# Fitting a minibinder to a DUF6278 family protein

A tryptophan lay at the heart of the binding site on this bacterial DUF6278 family protein. It shared a helix with small glycine and alanine residues, arginines and a glutamate, and a 70-residue minibinder rested against them. All structures and binding effects described here were computed, and none should be taken as an experimental finding.

Target sequence: MSNINSSRRHRRKHGTARGVAVFGTSGFADDSQGLTDLLGRHERLIGWMRAAGLDLEVSAAGLQTVDAMVGTWRDDPIVAPGLTNDVGIFLGDVMVHEISGARWHVWPNGHPVIRLADGKEIDVTAQTSTRVRKGRPHLNAILDQAAAAAKARERTVGGVGRSFG

Starting binder: SPKELFKKLAETVKDPEKRKQFLEELNSPSSRGYQVGFGFFLLFYLRKKGLVSPEDAKILQDYIIELENQ

Computed backbone of the complex, before any changes:
Amino acid sequence: MSNINSSRRHRRKHGTARGVAVFGTSGFADDSQGLTDLLGRHERLIGWMRAAGLDLEVSAAGLQTVDAMVGTWRDDPIVAPGLTNDVGIFLGDVMVHEISGARWHVWPNGHPVIRLADGKEIDVTAQTSTRVRKGRPHLNAILDQAAAAAKARERTVGGVGRSFG
Amino acid sequence: SPKELFKKLAETVKDPEKRKQFLEELNSPSSRGYQVGFGFFLLFYLRKKGLVSPEDAKILQDYIIELENQ
Repeated sequence: MSNINSSRRHRRKHGTARGVAVFGTSGFADDSQGLTDLLGRHERLIGWMRAAGLDLEVSAAGLQTVDAMVGTWRDDPIVAPGLTNDVGIFLGDVMVHEISGARWHVWPNGHPVIRLADGKEIDVTAQTSTRVRKGRPHLNAILDQAAAAAKARERTVGGVGRSFG
Repeated sequence: SPKELFKKLAETVKDPEKRKQFLEELNSPSSRGYQVGFGFFLLFYLRKKGLVSPEDAKILQDYIIELENQ
């Protein structure tokens, strides 16, 4: 007979590998509870940066500082998986802070994404993983692309400027 | 204990501001995630400065990994 217990362990393992774990099933995906859990999940990055003598600022400047330090740890197979996920969560926090209408959304499987006002989703942990593995695009370029996409949709949907010239 | 080993090795850090910072943080209450991240950087720093033996580095690495899995 098949072993169902590995499926439940897979959800927890997948959450750990992405650094985000939704403990339990649905209902935990609302903004306030999901945000609380996500803040706890990037604490490894906070501790790392603090040990380096730096405070983590939720801003484009803080993101640039984090990006500049990726090279210190990206090749360490013990450290890199956890820090990569935490950096992805931090990128998402910066997007929520810097991009009007951007918010956290958590898929039913516990995977967090940034949802823009028009419903477009940005998989910040996956994009961060690519940056860590390949060296590019830099995190601030990812932020800028998301901000540009949000502005382009605002002009189209807003329509307000078209009336008054 | 591994935490006392961290403190012992942090005391050998020559940079007085880094030494003070590391010791203060090691004595401060903090979340498990924070301790994992801080511990990994401190271990990286000690290795880079030649202040930790391979044997002690393994003890500290295993401690941090165990901490993360709690």

Each trial made one or two replacements in the template, meaning the best binder so far, and compared the variant with it. The starting binder was the first template.

## The surface around target R50

The first trial made E25W in the binder's second helix, where the glutamate had formed a salt bridge with target R50. Predicted affinity worsened sharply. The variant could not be placed reliably on the target, plausibly because a bulky, neutral indole could not supply the negative charge that had paired with the arginine.

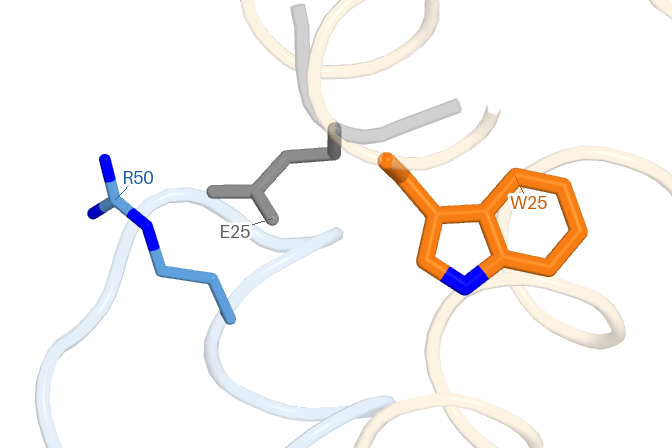
E25W overlaid on the template's pose, with the old side chain gray, the new one orange and target R50 blue. Each close-up shows one of several predicted models, with close polar atoms joined by dashes; some don't hold up in repeat predictions, and the text doesn't count them.

Y34L changed a third-helix tyrosine that had lain against target I46, G47 and R50. There was reason to expect much weaker binding. No dependable bound arrangement emerged. Leucine is purely nonpolar, so one possible reading was that this spot beside an arginine preferred a side chain with a polar tip.

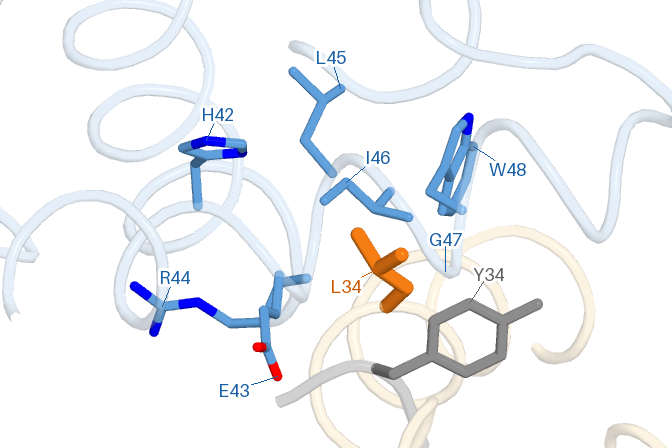
Y34L overlaid on the template's pose, near target E43, I46 and G47.

## Target W48 and its polar borders

F40M+E68R altered two binder helices. F40, in the third, had touched target W48, I78 and V79, while E68, in the fourth, had formed a salt bridge with target R44. The variant was predicted to bind far less tightly than the template, and its placement was uncertain. Losing the aromatic face or setting arginine against arginine could each have been responsible.

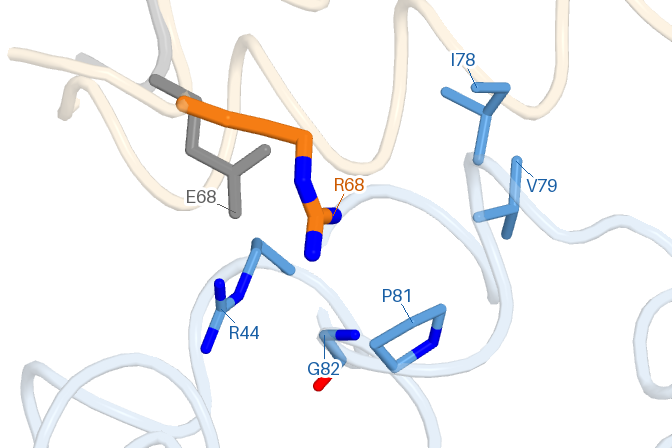
E68R overlaid on the template's pose, near target R44, I78 and V79.

In S31N+F44H, the binder's loop serine had hydrogen-bonded to target E43, and its third-helix phenylalanine had rested on target T72. As modelled, the variant associated less readily than the template. Binder N31 kept the hydrogen bond and also leaned on E43, while H44 met target W48 instead of T72. The smaller, more polar ring may have been a poorer fit, though neither replacement was isolated.

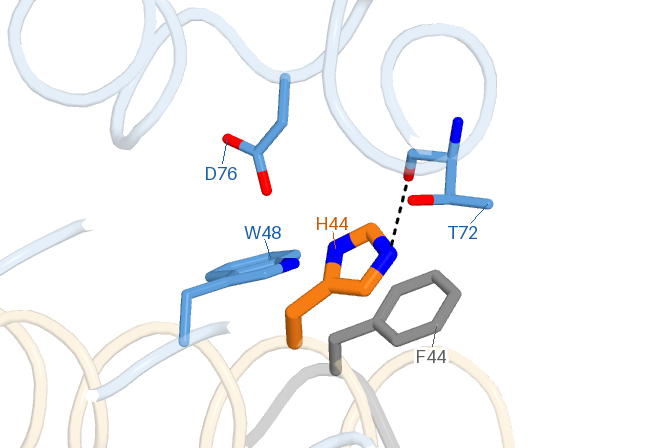
F44H with target W48, T72 and D76.

Q21L+F40R replaced a second-helix glutamine that had hydrogen-bonded to the backbone of target R50 and A51, along with the ring that had covered target W48, I78 and V79. Given this pair, greatly diminished binding was expected. The binder found no convincing position. Leucine's side chain cannot form hydrogen bonds, and arginine is costly to bury among hydrophobic residues, so both were plausible causes.

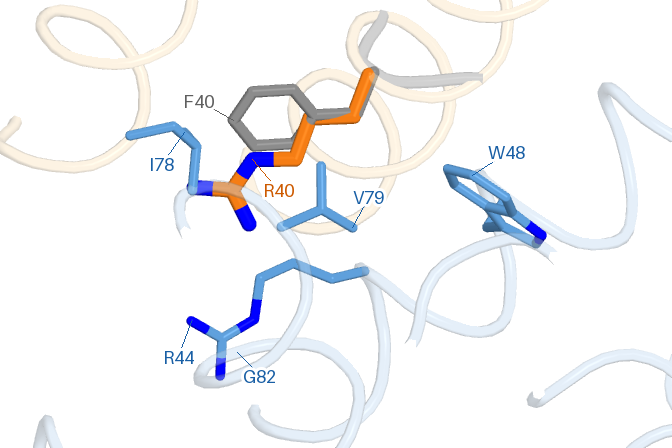
F40R overlaid on the template's pose, among target R44, W48, I78 and V79.

## The edge at target R44

E68V replaced only the binder glutamate that had paired with target R44. Predicted affinity fell far below the template's. No new contacts could be trusted, but the single replacement showed that this position mattered in its own right. A short, neutral valine presumably lacked both the reach and the charge for a salt bridge.

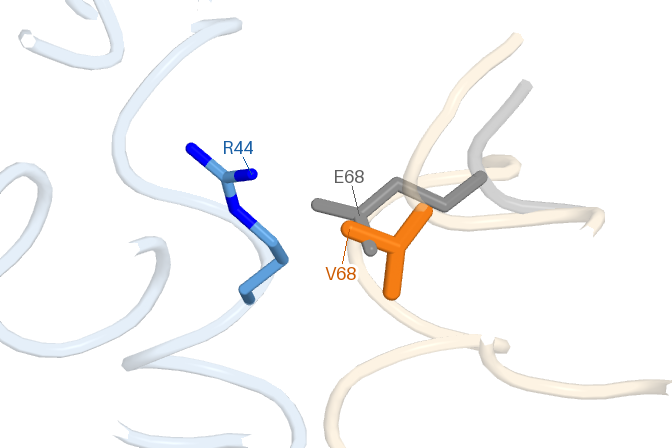
E68V overlaid on the template's pose, opposite target R44.

The next trial, E68K, exchanged the same partner of target R44 for lysine. Computed affinity worsened greatly, and the binding geometry was unresolved. Lysine is long and polar but shares arginine's positive charge, which suggested that length and polarity were not enough without a negative charge.

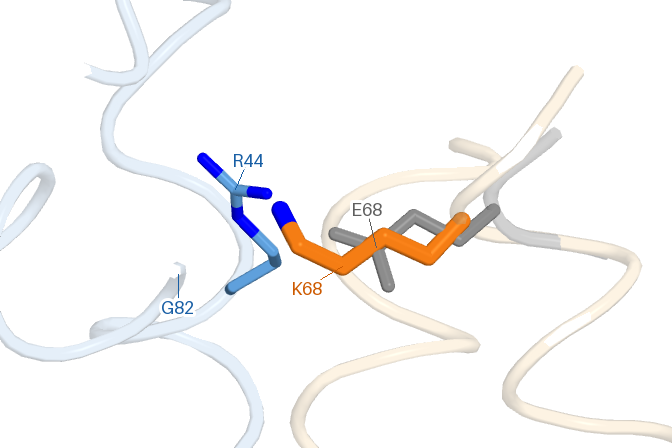
E68K overlaid on the template's pose, with target R44 and G82.

## Along the target helix and beside I78

G33I+F41S changed two residues of the binder's third helix. G33 had only grazed target E43 and R44, whereas F41 had nestled against target W48, A51 and A52. The prediction pointed to much weaker binding, with no settled complex. Serine probably left the hydrophobic patch uncovered, and isoleucine may have crowded a place where glycine had needed almost no room.

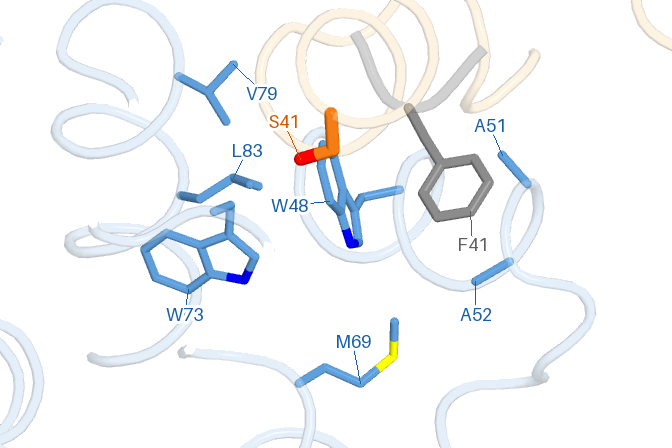
F41S overlaid on the template's pose, facing target W48, A51, A52 and M69.

S31N+I65M replaced the loop serine bonded to target E43 and a fourth-helix isoleucine that had touched target I78. This variant was expected to bind far less tightly than the template. Its position was too uncertain for contacts to explain why. Both trials containing S31N had now lost ground, but each had included another replacement, so the asparagine could not be singled out.

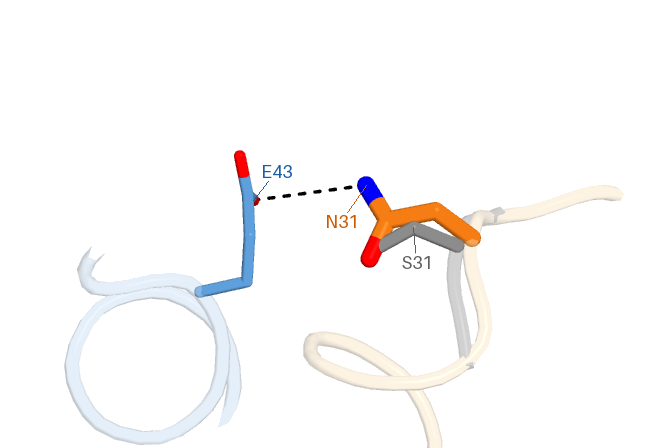
S31N beside target E43.

F41V, on its own, replaced the binder ring seated on target W48, A51 and A52. The modelled variant associated much less readily than the template and had no well-defined seat. Valine is still hydrophobic, so the position seemed to need phenylalanine's size or shape as well. Valine's branching close to the backbone also tends to suit helices poorly.

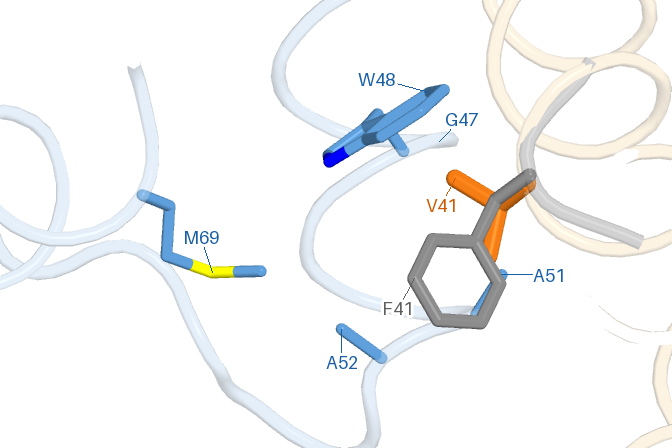
F41V overlaid on the template's pose, near target W48, A51, A52 and M69.

G37T+E68D changed a third-helix glycine that had skimmed target R44, G47 and W48, together with the glutamate paired with R44. Given these replacements, the expectation was severely diminished binding. No reliable contacts were available. Aspartate kept the charge but may have fallen short of the arginine, while threonine may have wedged the helices apart.

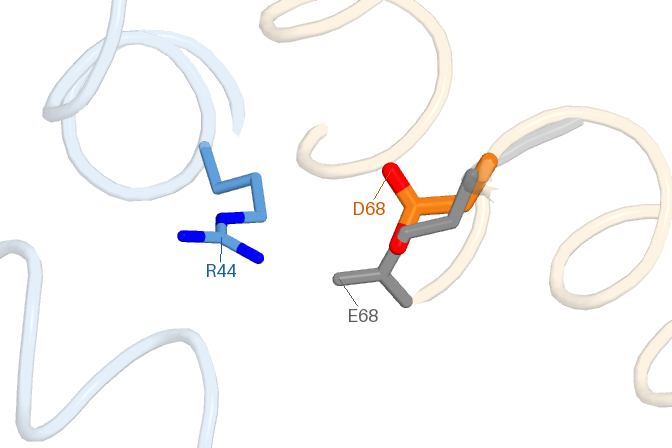
E68D overlaid on the template's pose, across from target R44.

P16E+Y34E replaced a second-helix proline with no lasting target contact and the tyrosine that had lain on target I46, G47 and R50. Predicted affinity improved over the template's, and this variant became the new template. Binder E34 formed a salt bridge with target R50 and rested against E43 and I46. Binder E16 stayed clear of the target, and F38 lost its contact with target G47.

The new charge pair was a likely contributor, and it fitted the earlier Y34L result, since tyrosine and glutamate both have the polar end that leucine lacks. An indirect effect of P16E could not be excluded, however.

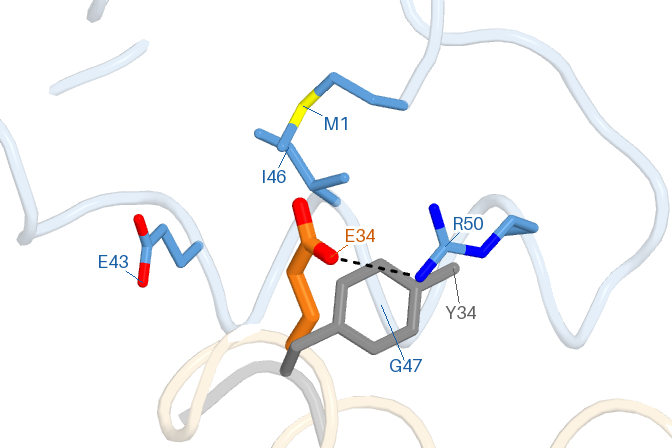
Y34E with target E43, I46, G47 and R50.

On that template, G37W+F38H replaced the glycine lying close to target R44, G47 and W48 and its third-helix neighbour, which had touched target A51. Modelled affinity worsened steeply, leaving no trustworthy arrangement of the two proteins. Tryptophan may have been too large for the gap, and histidine too polar for the alanine. As with G37T, a second replacement prevented a firm verdict on the glycine.

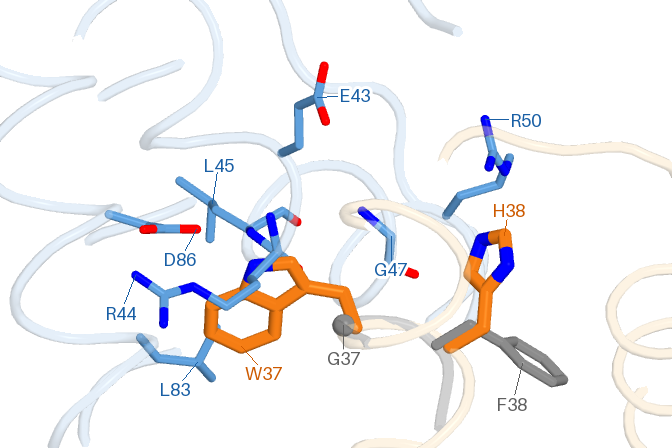
G37W+F38H overlaid on the template's pose, near target E43, R44, G47 and R50.

F41Y+E68R replaced the binder ring on target W48, A51 and A52 and the acid that had bridged to target R44. There was reason to expect far weaker binding. Binder Y41 kept the same neighbours, but R68 only brushed R44. The lost salt bridge was the likelier cause, in keeping with E68V and E68K, although tyrosine's added hydroxyl might also have carried a cost.

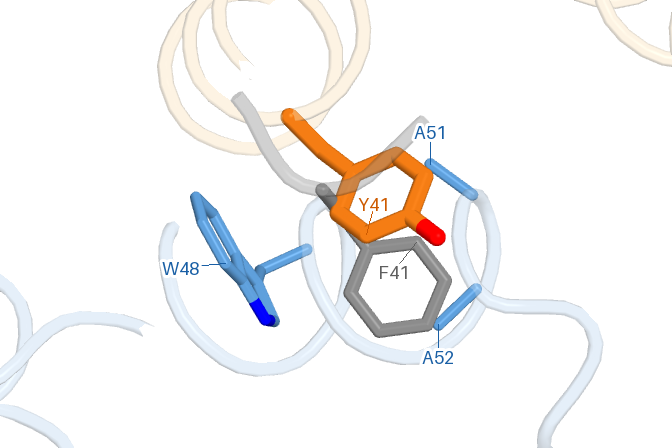
F41Y against target W48, A51 and A52.

## Periphery and centre of the interface

K49N changed a lysine in the binder's third helix that had made no consistent contact with the target. The variant was predicted to bind more tightly than the template, so K49N was carried forward with P16E+Y34E. The asparagine did not engage the target either, and the contacts left the gain unexplained.

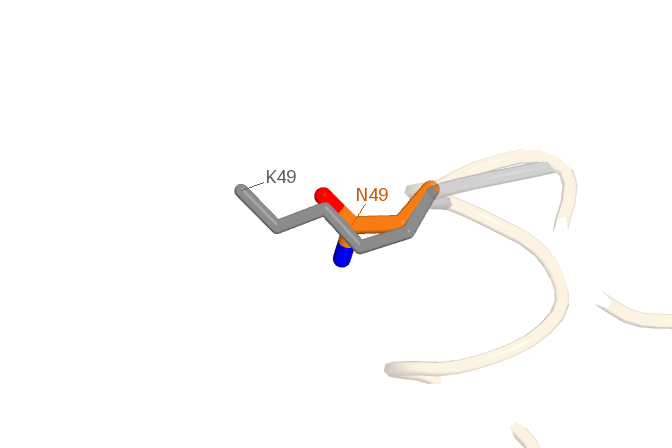
K49N with the previous binder overlaid on the new pose and no target residue near enough to draw.

F41V was then tried in this template, again replacing the ring that had covered target W48, A51 and A52. In the prediction, the variant associated far less readily than the template. Once more it had no clear bound position, which suggested that gains elsewhere had not relieved the need for a large side chain here.

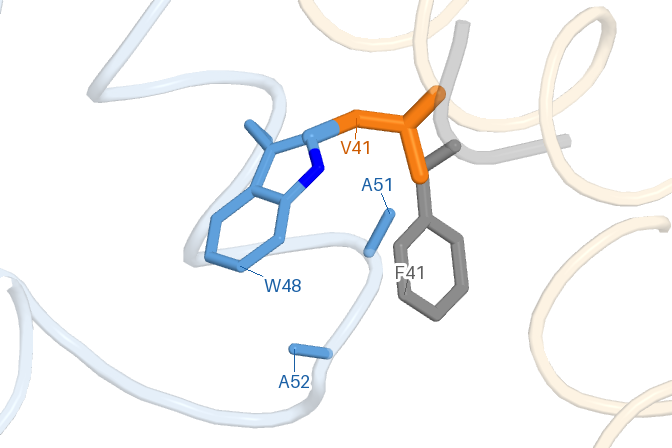
F41V with target W48, A51 and A52.

S30M replaced a binder loop serine that had lacked any persistent target contact. Given this replacement, improved binding was expected, and it joined the template. Binder M30 lay against target R50, where its flexible, nonpolar chain may have covered the arginine's hydrocarbon stem without competing for its charge.

Other contacts shifted too. Relative to the preceding template, binder K18 gained a hydrogen bond to the backbone of target A52, binder E25 a salt bridge with target R50, and binder F38 a contact with target G47, all of which had also appeared in the starting complex. Binder F44 lost a contact with target W48, and binder R47 a salt bridge with target D76. The benefit might therefore have come partly from a small resettling of the binder.

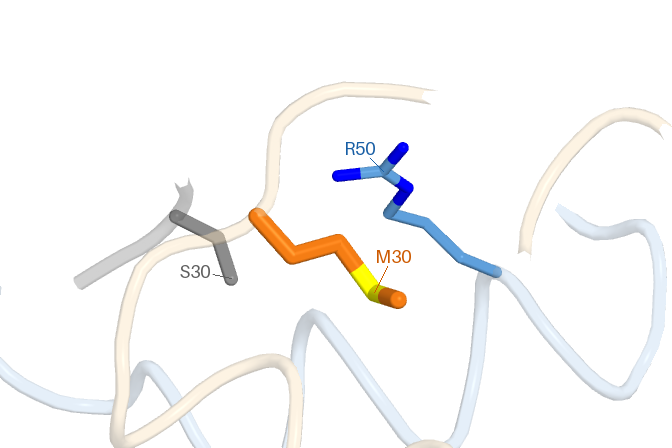
S30M beside target R50.

I65V shortened the fourth-helix isoleucine that had rested on target I78. Predicted affinity stayed about level with the template's, and the replacement was not kept. Binder V65 scarcely reached I78, suggesting that close packing at this spot contributed little.

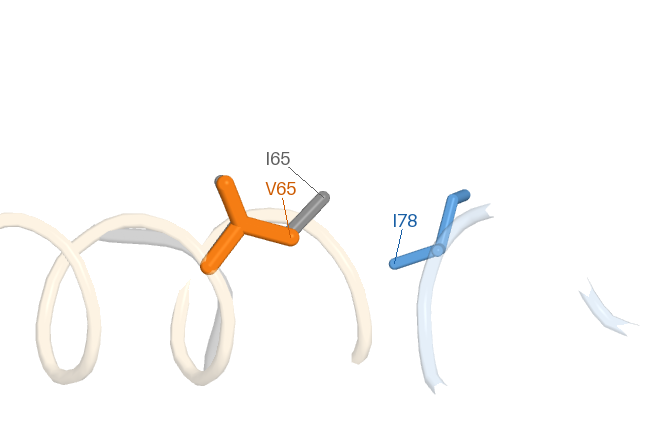
I65V near target I78, with the previous binder overlaid on the new pose.

## The interface as a whole

The best design carried P16E+S30M+Y34E+K49N. It was predicted to bind far better than the starting binder, and its interface was modelled with confidence.

Final binder: SPKELFKKLAETVKDEEKRKQFLEELNSPMSRGEQVGFGFFLLFYLRKNGLVSPEDAKILQDYIIELENQ

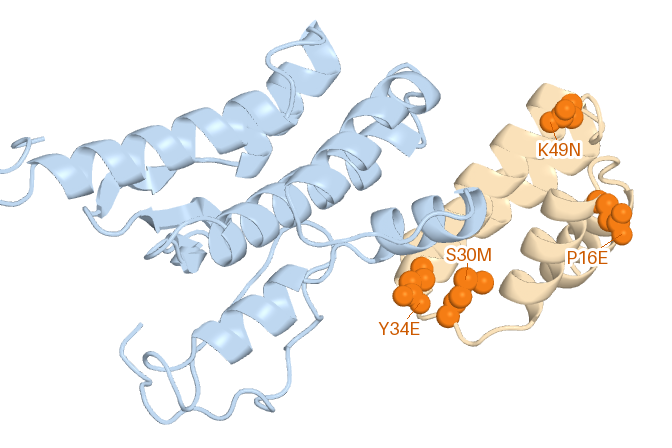
The final complex, with the target pale blue, the binder pale orange and side chains that differ from the start as orange spheres.

The predictions favored a hydrophobic centre flanked by acids. Binder F41 covered target W48, A51, A52 and M69, and valine was no substitute. Binder F38, F40 and F44 extended that surface, though they were replaced only in pairs with other residues. At the flanks, the favored design set binder E68 against target R44 and surrounded target R50 with binder E25, E34 and the nonpolar M30. Binder K18, Q21 and S31 supplied hydrogen bonds, while position 65 tolerated valine.

The clearest things to avoid in the binder were a neutral or positive residue at 68, a small one at 41, tryptophan at 25 and leucine at 34. Less directly, the predictions favored keeping glycine at 33 and 37, where the binder's helix passed close to the target's.